The target is General transcription factor II-I repeat domain-containing protein 2A-like, from Octopus vulgaris.

Target sequence, possibly a single domain of the protein: MESDEWVCDFAFAVDIMQKLNELNTKLQGKGIFAHELYLEVKAFQWKLGLFAKQLNEQKFIHFPLLKTQSVTQESSDNYSSKLMALQKEFIRRFADFKAVEGLFDLLNSPLACDIETTTEELQIELIHLQADNSLKMMFESKPLLEFYASLHSKKFQNLKKFARKMFVLFASTDFLHHEN

Starting sequence of the 65-residue minibinder: MITKAFIKFLDKALVNAFKRKKKKFINDDDDDDEEIIKFRDDLQIIFIILVYITAYEFFYKFFYS

Here is the predicted structure of the unmutated complex.
Amino acid sequence: MESDEWVCDFAFAVDIMQKLNELNTKLQGKGIFAHELYLEVKAFQWKLGLFAKQLNEQKFIHFPLLKTQSVTQESSDNYSSKLMALQKEFIRRFADFKAVEGLFDLLNSPLACDIETTTEELQIELIHLQADNSLKMMFESKPLLEFYASLHSKKFQNLKKFARKMFVLFASTDFLHHEN
Amino acid sequence: MITKAFIKFLDKALVNAFKRKKKKFINDDDDDDEEIIKFRDDLQIIFIILVYITAYEFFYKFFYS
Repeated sequence: MESDEWVCDFAFAVDIMQKLNELNTKLQGKGIFAHELYLEVKAFQWKLGLFAKQLNEQKFIHFPLLKTQSVTQESSDNYSSKLMALQKEFIRRFADFKAVEGLFDLLNSPLACDIETTTEELQIELIHLQADNSLKMMFESKPLLEFYASLHSKKFQNLKKFARKMFVLFASTDFLHHEN
Repeated sequence: MITKAFIKFLDKALVNAFKRKKKKFINDDDDDDEEIIKFRDDLQIIFIILVYITAYEFFYKFFYS
């Protein structure tokens, strides 16, 4: 009985180790963009929630080694509890890096962003941007790069500097050639 | 063996390093493309290390506590 439980524990650990290795492989990808780093960690956090729920239901769809074992409900509930704790630790540890997603969202949706959550250097320029109906119309009619290029150089100086940095940070040649 | 106190220190140090790098990155007037790419590379390294220490802590607790 104890050796059977130990085999289940080992199978579960190997299954989770494989999922963590997959995450690390994605994060080590050459040329990965900054927002993709956070996206992969965020997706992994959501996967852990799904996996924990499925373990409570004795659904081992994503656990190829554990699936081969006769797992008691007590053990699968214990494994679920461990994954919930892992999810909580991932959420806590990466919480401040949500700011990377915020930079990407600001670049792509400057008219919809919550100005109070942006850096203080951009707040006044974003107020002027969001208040100007002609700029709103221009945003809807132009590719994103052309929109920022058309902004008044002195009035939107910091926003244009920000956008240039973000295009280098978040874009490849392929991204800049696609409509977004 | 990596201690719980060291993991806490490393976690906090990496998060604080990110906060300083982000603030400098956004506020720096003299950026070139090399500096921007450096910021991305630093983020990648930070993420990889944070995943590794999170994994280490999980398996240590799973098998030794």

Nothing here has been measured: all structures and all effects on binding are computed predictions.

The first trial makes F47M in the binder's second helix, and the predicted affinity is higher than that of the starting design. Methionine lies against the same target residues as phenylalanine, namely L37, Y38, V41, F94 and F97, so the contacts alone do not explain the gain. A flexible chain may fit this hydrophobic pocket more comfortably than a rigid ring. The variant becomes the baseline, the design on which further mutations are made.

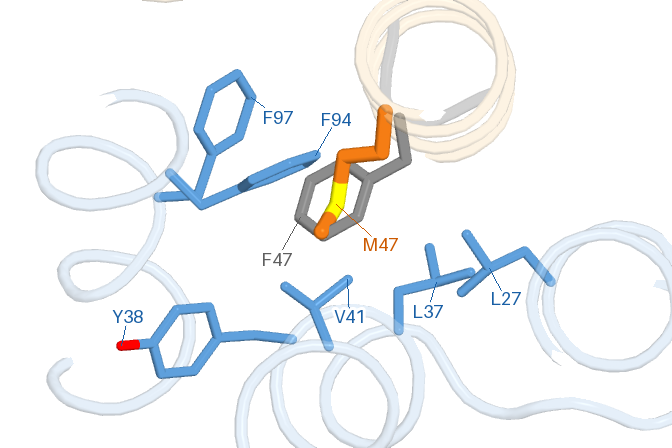
F47M among target L27, L37, Y38, V41, F94 and F97, with the old side chain gray, the new one orange and target residues blue. The close-ups each come from a single predicted structure, whose polar contacts are dashed; a bond that most other predictions lack is treated as absent in the text.

For M47I, at the same position, computed binding is essentially unaltered. Isoleucine keeps target L37, F94 and F97, and exchanges Y38 and V41 for L27. The pocket appears to accept either aliphatic shape, and the baseline retains methionine.

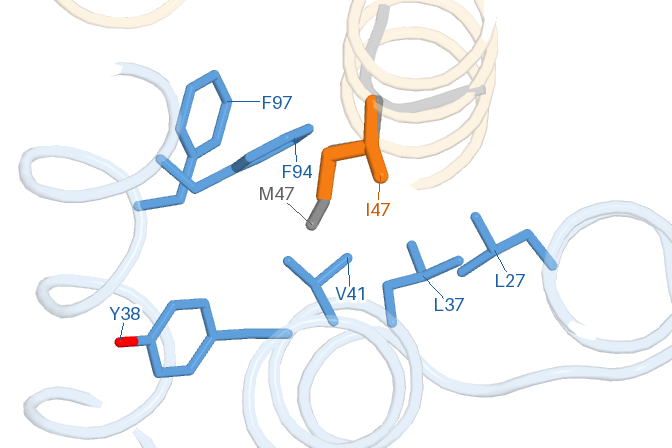
M47I with target L27, L37, Y38, V41, F94 and F97.

The next trial is R40D, in the second helix, and the predicted outcome is a large loss of affinity. Arginine hydrogen-bonds to the backbone of target I32 and rests against A34 and L169, whereas aspartate keeps only L169. The likely reason is that a short carboxylate has neither the reach nor the hydrogen-bond donors of arginine. The mutation is discarded.

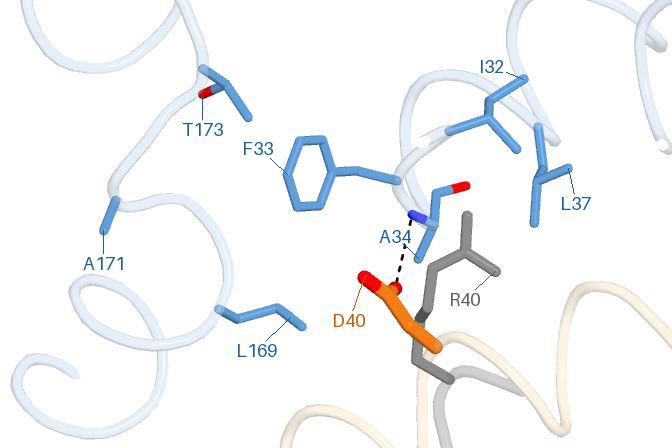
R40D with target residues including I32, A34 and L169.

In terms of modelled binding, F18H in the first helix with I37L in the second is a long step backward from the baseline. Binder F18 lies against target D96, F97 and V100, while binder I37 only grazes target V168. Neither replacement holds a steady contact, the binder shifts on the target, and its D11 loses a salt bridge to target R92. Losing the phenyl ring's packing is a plausible cause, although the mutations are not tested separately. Neither is kept.

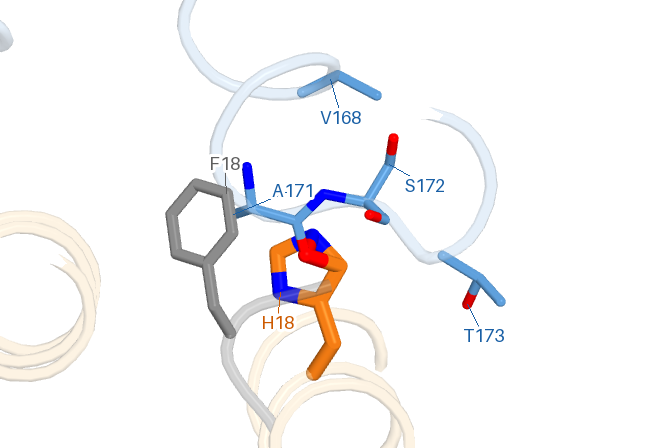
F18H, with the old binder superimposed on the new pose and target V168, A171, S172 and T173 drawn.

For the binder in complex with the target, D31Y, in the loop between the helices, is predicted to be roughly affinity-neutral. Aspartate makes a backbone hydrogen bond to target R164, while tyrosine merely brushes R164 and K165. Either that bond contributes little or new contacts offset it, such as a salt bridge from binder K22 to target D96. The baseline is unchanged.

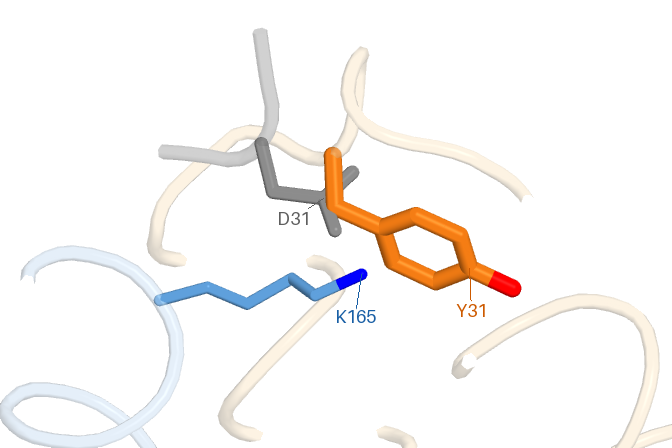
D31Y beside target K165.

Together, I37N and F58D in the second helix are expected to leave the design a much weaker binder. Binder position 37 remains at the fringe of target V168. Binder F58, however, sits among target F12, I16, K82 and L86, and aspartate retains only L86. Replacing a large ring with a charge in this mostly nonpolar site probably does the damage, though I37N may share in it. Both are dropped.

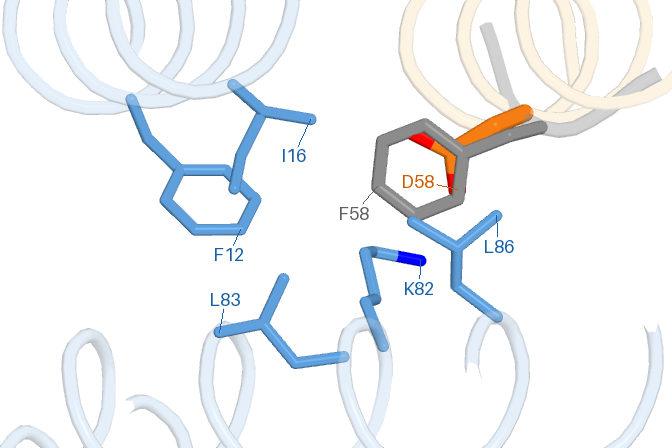
F58D with target F12, I16, K82, L83 and L86.

With F58Y alone, predicted affinity is lower than that of the baseline. Tyrosine holds on to target K82 and L86 but, like aspartate, loses F12 and I16. An aromatic ring is thus apparently not enough, and the added hydroxyl may be too polar or too bulky for the site. Phenylalanine stays.

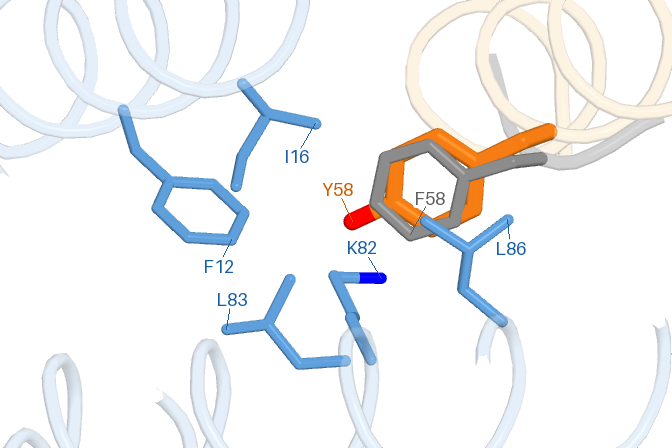
F58Y with target F12, I16, K82, L83 and L86.

Computation gives weaker binding for I53E, in the second helix. Both side chains make only glancing contact with target R93, and glutamate forms no salt bridge despite its complementary charge. The contacts offer no clear explanation for the loss, and the mutation is not retained.

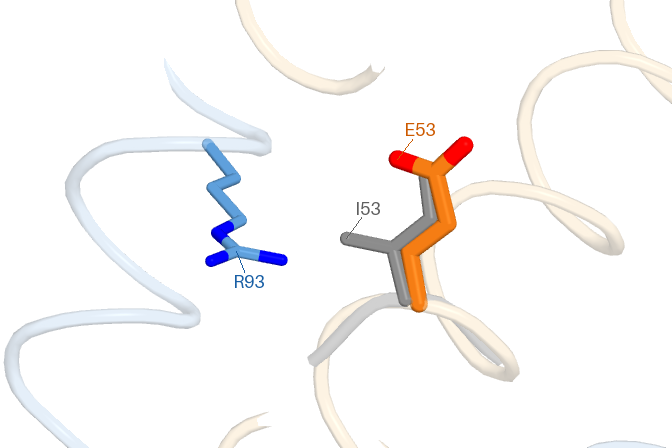
I53E beside target R93.

For K19R, in the first helix, the predicted outcome is no appreciable change in affinity. Arginine reproduces both the packing and the salt bridge that lysine makes with target D96, suggesting that either long cation serves. Binder V15 loses contact with target D96, and binder F18 with target V100. These same losses accompany F58Y and I53E, so they are unlikely to explain those results by themselves. The baseline keeps lysine.

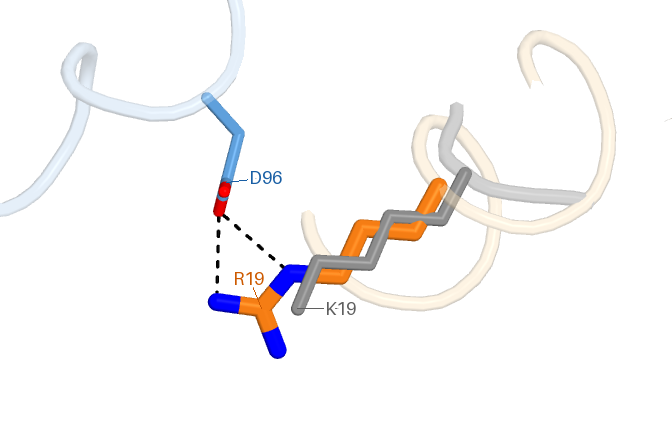
K19R beside target D96.

Pairing I37M with L50Q, both in the second helix, is a step backward in predicted binding. Methionine reaches target L176, where isoleucine only skims V168. Binder L50 lies against target R93, F94 and F97, and glutamine gains a hydrogen bond to R93 but gives up F97. The new bond may not repay the cost of placing an amide against an aromatic surface, although neither mutation is isolated. The pair is set aside.

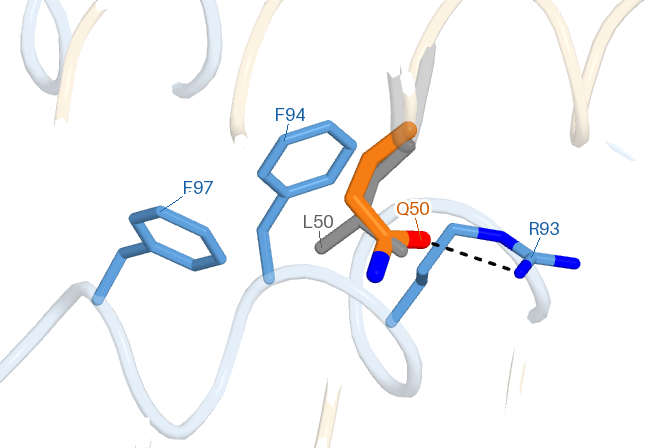
L50Q with target R93, F94 and F97.

In the modelled complex, F39L with V51G is a strongly affinity-reducing change to the second helix. Binder F39 rests on target L169, but leucine finds no lasting partner. Binder V51 fits among target L23, N24, F90 and F94, whereas glycine scarcely reaches N24 and F94. Both mutations remove hydrophobic packing and glycine may also destabilize the helix, so either could contribute. Neither is carried forward.

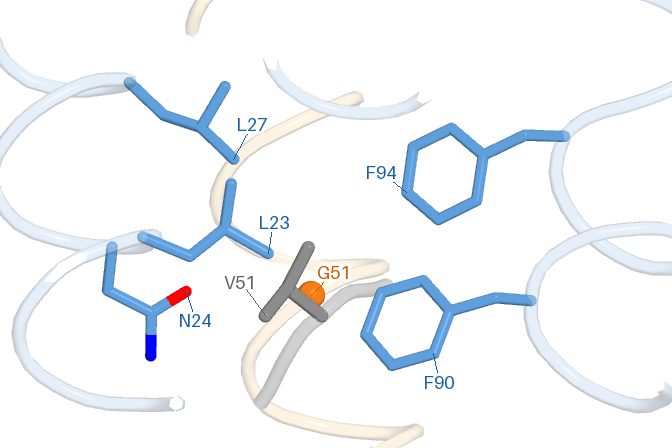
V51G with target L23, N24, L27, F90 and F94.

D11E in the first helix and L43M in the second are together predicted to make the design a stronger binder. Glutamate preserves the salt bridges to target R92 and R93 without the aspartate's close approach to the like charge of target E89. Methionine keeps the leucine's contacts with target F97 and V100 and trades L37 for A34, while binder K22 gains a salt bridge to target D96. Reduced repulsion and a better hydrophobic fit are both plausible, but the credit cannot be divided. Both mutations join F47M in the new baseline.

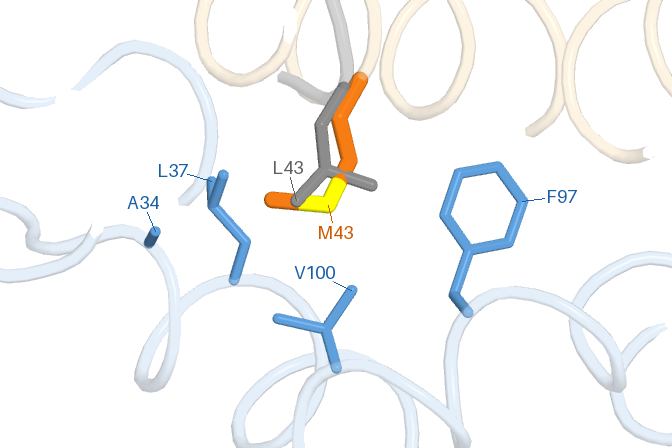
L43M with target A34, L37, F97 and V100.

With V51I and F59L, in the second helix, predicted affinity is about the same as that of this new baseline. Isoleucine keeps all of the valine's partners and adds target L27. Leucine retains target M17 but loses the phenylalanine's contacts with A13, I16 and L20. A gain may cancel a loss, or both may matter little. Neither mutation is adopted.

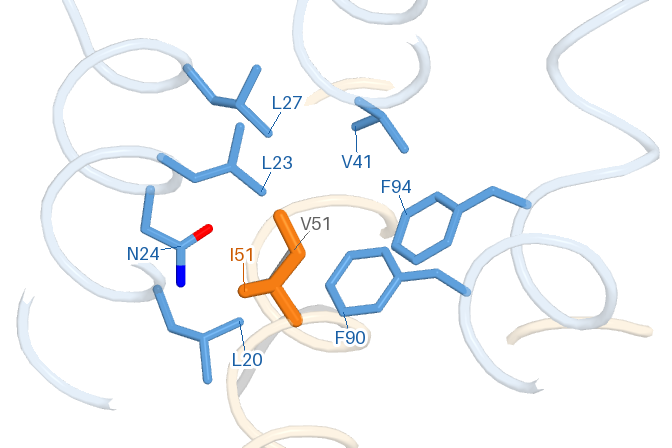
V51I with target residues including L23, N24, L27, F90 and F94.

Computed binding is weaker for Q44A, in the second helix. Alanine still touches target L37 but cannot make the glutamine's hydrogen bond to the backbone of target L27. That bond probably helps to anchor a largely hydrophobic stretch of helix, although the salt bridge from binder K22 to target D96 also disappears. Glutamine remains in the baseline.

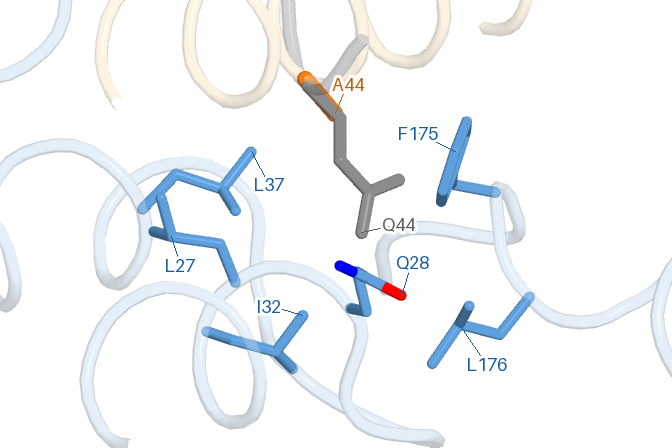
Q44A with target residues including L27, Q28, I32 and L37.

The trial combining Y52I and E57D, in the second helix, returns a prediction of little change in affinity. Isoleucine makes only slight contact with target N24, on which tyrosine rests, and aspartate maintains the glutamate's salt bridge to target R93. The ring and the length of the acid both seem dispensable, at least when changed together. The baseline stands.

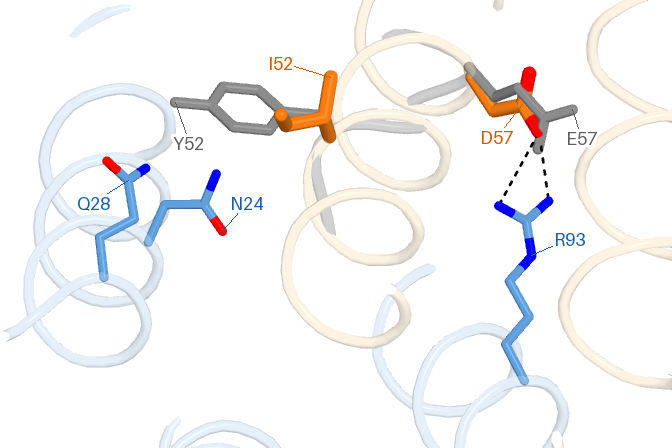
Y52I and E57D with target N24, Q28 and R93.

As modelled, R40L with F62N, in the second helix, is a setback for binding. Leucine touches target A34 in place of L169 and T173, the arginine's partners in this baseline. Near the binder's C terminus, F62 covers target D9, F12, Y79 and K82, while asparagine keeps only K82, adding a backbone hydrogen bond to it. Lost aromatic packing could be responsible, as could removal of the arginine, in keeping with R40D. Both mutations are rejected.

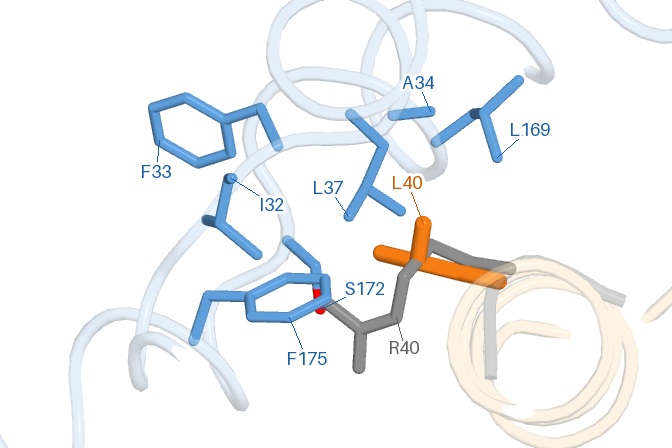
R40L with target residues including I32, A34, L37 and L169.

T54S, also in the second helix, is computed to be close to affinity-neutral. Like threonine, serine lies against target F90 and hydrogen-bonds to R93, which suggests that the threonine's methyl group adds little. The baseline keeps threonine.

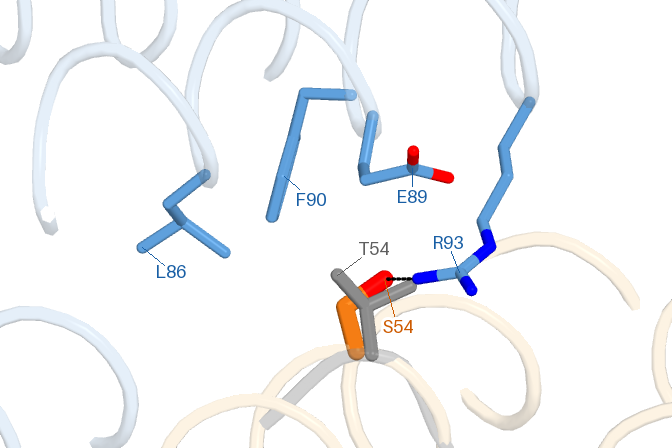
T54S with target L86, E89, F90 and R93.

The best design overall carries D11E, L43M and F47M. It is predicted to bind far better than the starting design, and its interface is modelled with confidence.

Final sequence: MITKAFIKFLEKALVNAFKRKKKKFINDDDDDDEEIIKFRDDMQIIMIILVYITAYEFFYKFFYS

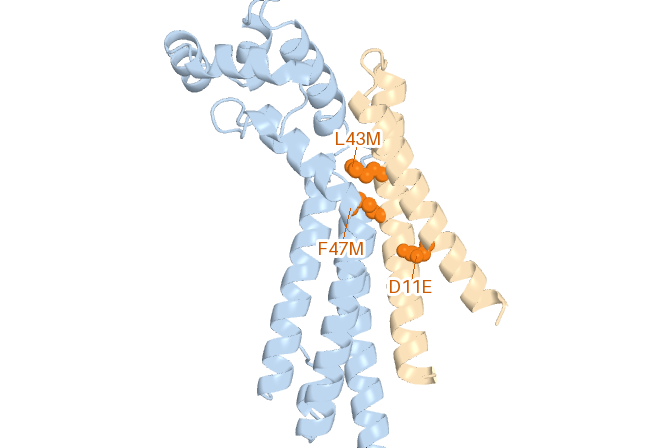
The final complex, with the target pale blue, the binder pale orange and the side chains that differ from the start as orange spheres.

The predictions favor a binder whose second helix lays a long hydrophobic face across the target's helices. Around target F94 and F97, they prefer methionine to phenylalanine at binder position 47, with isoleucine about as good, and they favor methionine at 43 when paired with glutamate at 11. Binder position 58 does best with phenylalanine, which reaches target F12 and I16. Paired mutations suggest, less directly, keeping binder F18, F39, L50 and F62, along with valine or isoleucine at 51.

Among the binder's polar residues, the predictions support R40 and Q44, both long enough to donate hydrogen bonds to the target backbone. They allow some latitude where the chemistry is preserved: either cation at binder position 19 facing target D96, and either acid at 57 or either small hydroxyl residue at 54 facing target R93. They disfavor aspartate at binder position 40, alanine at 44, glutamate at 53 and tyrosine at 58, and more generally, designs that put polar residues or glycine in place of the hydrophobic side chains carrying the interface.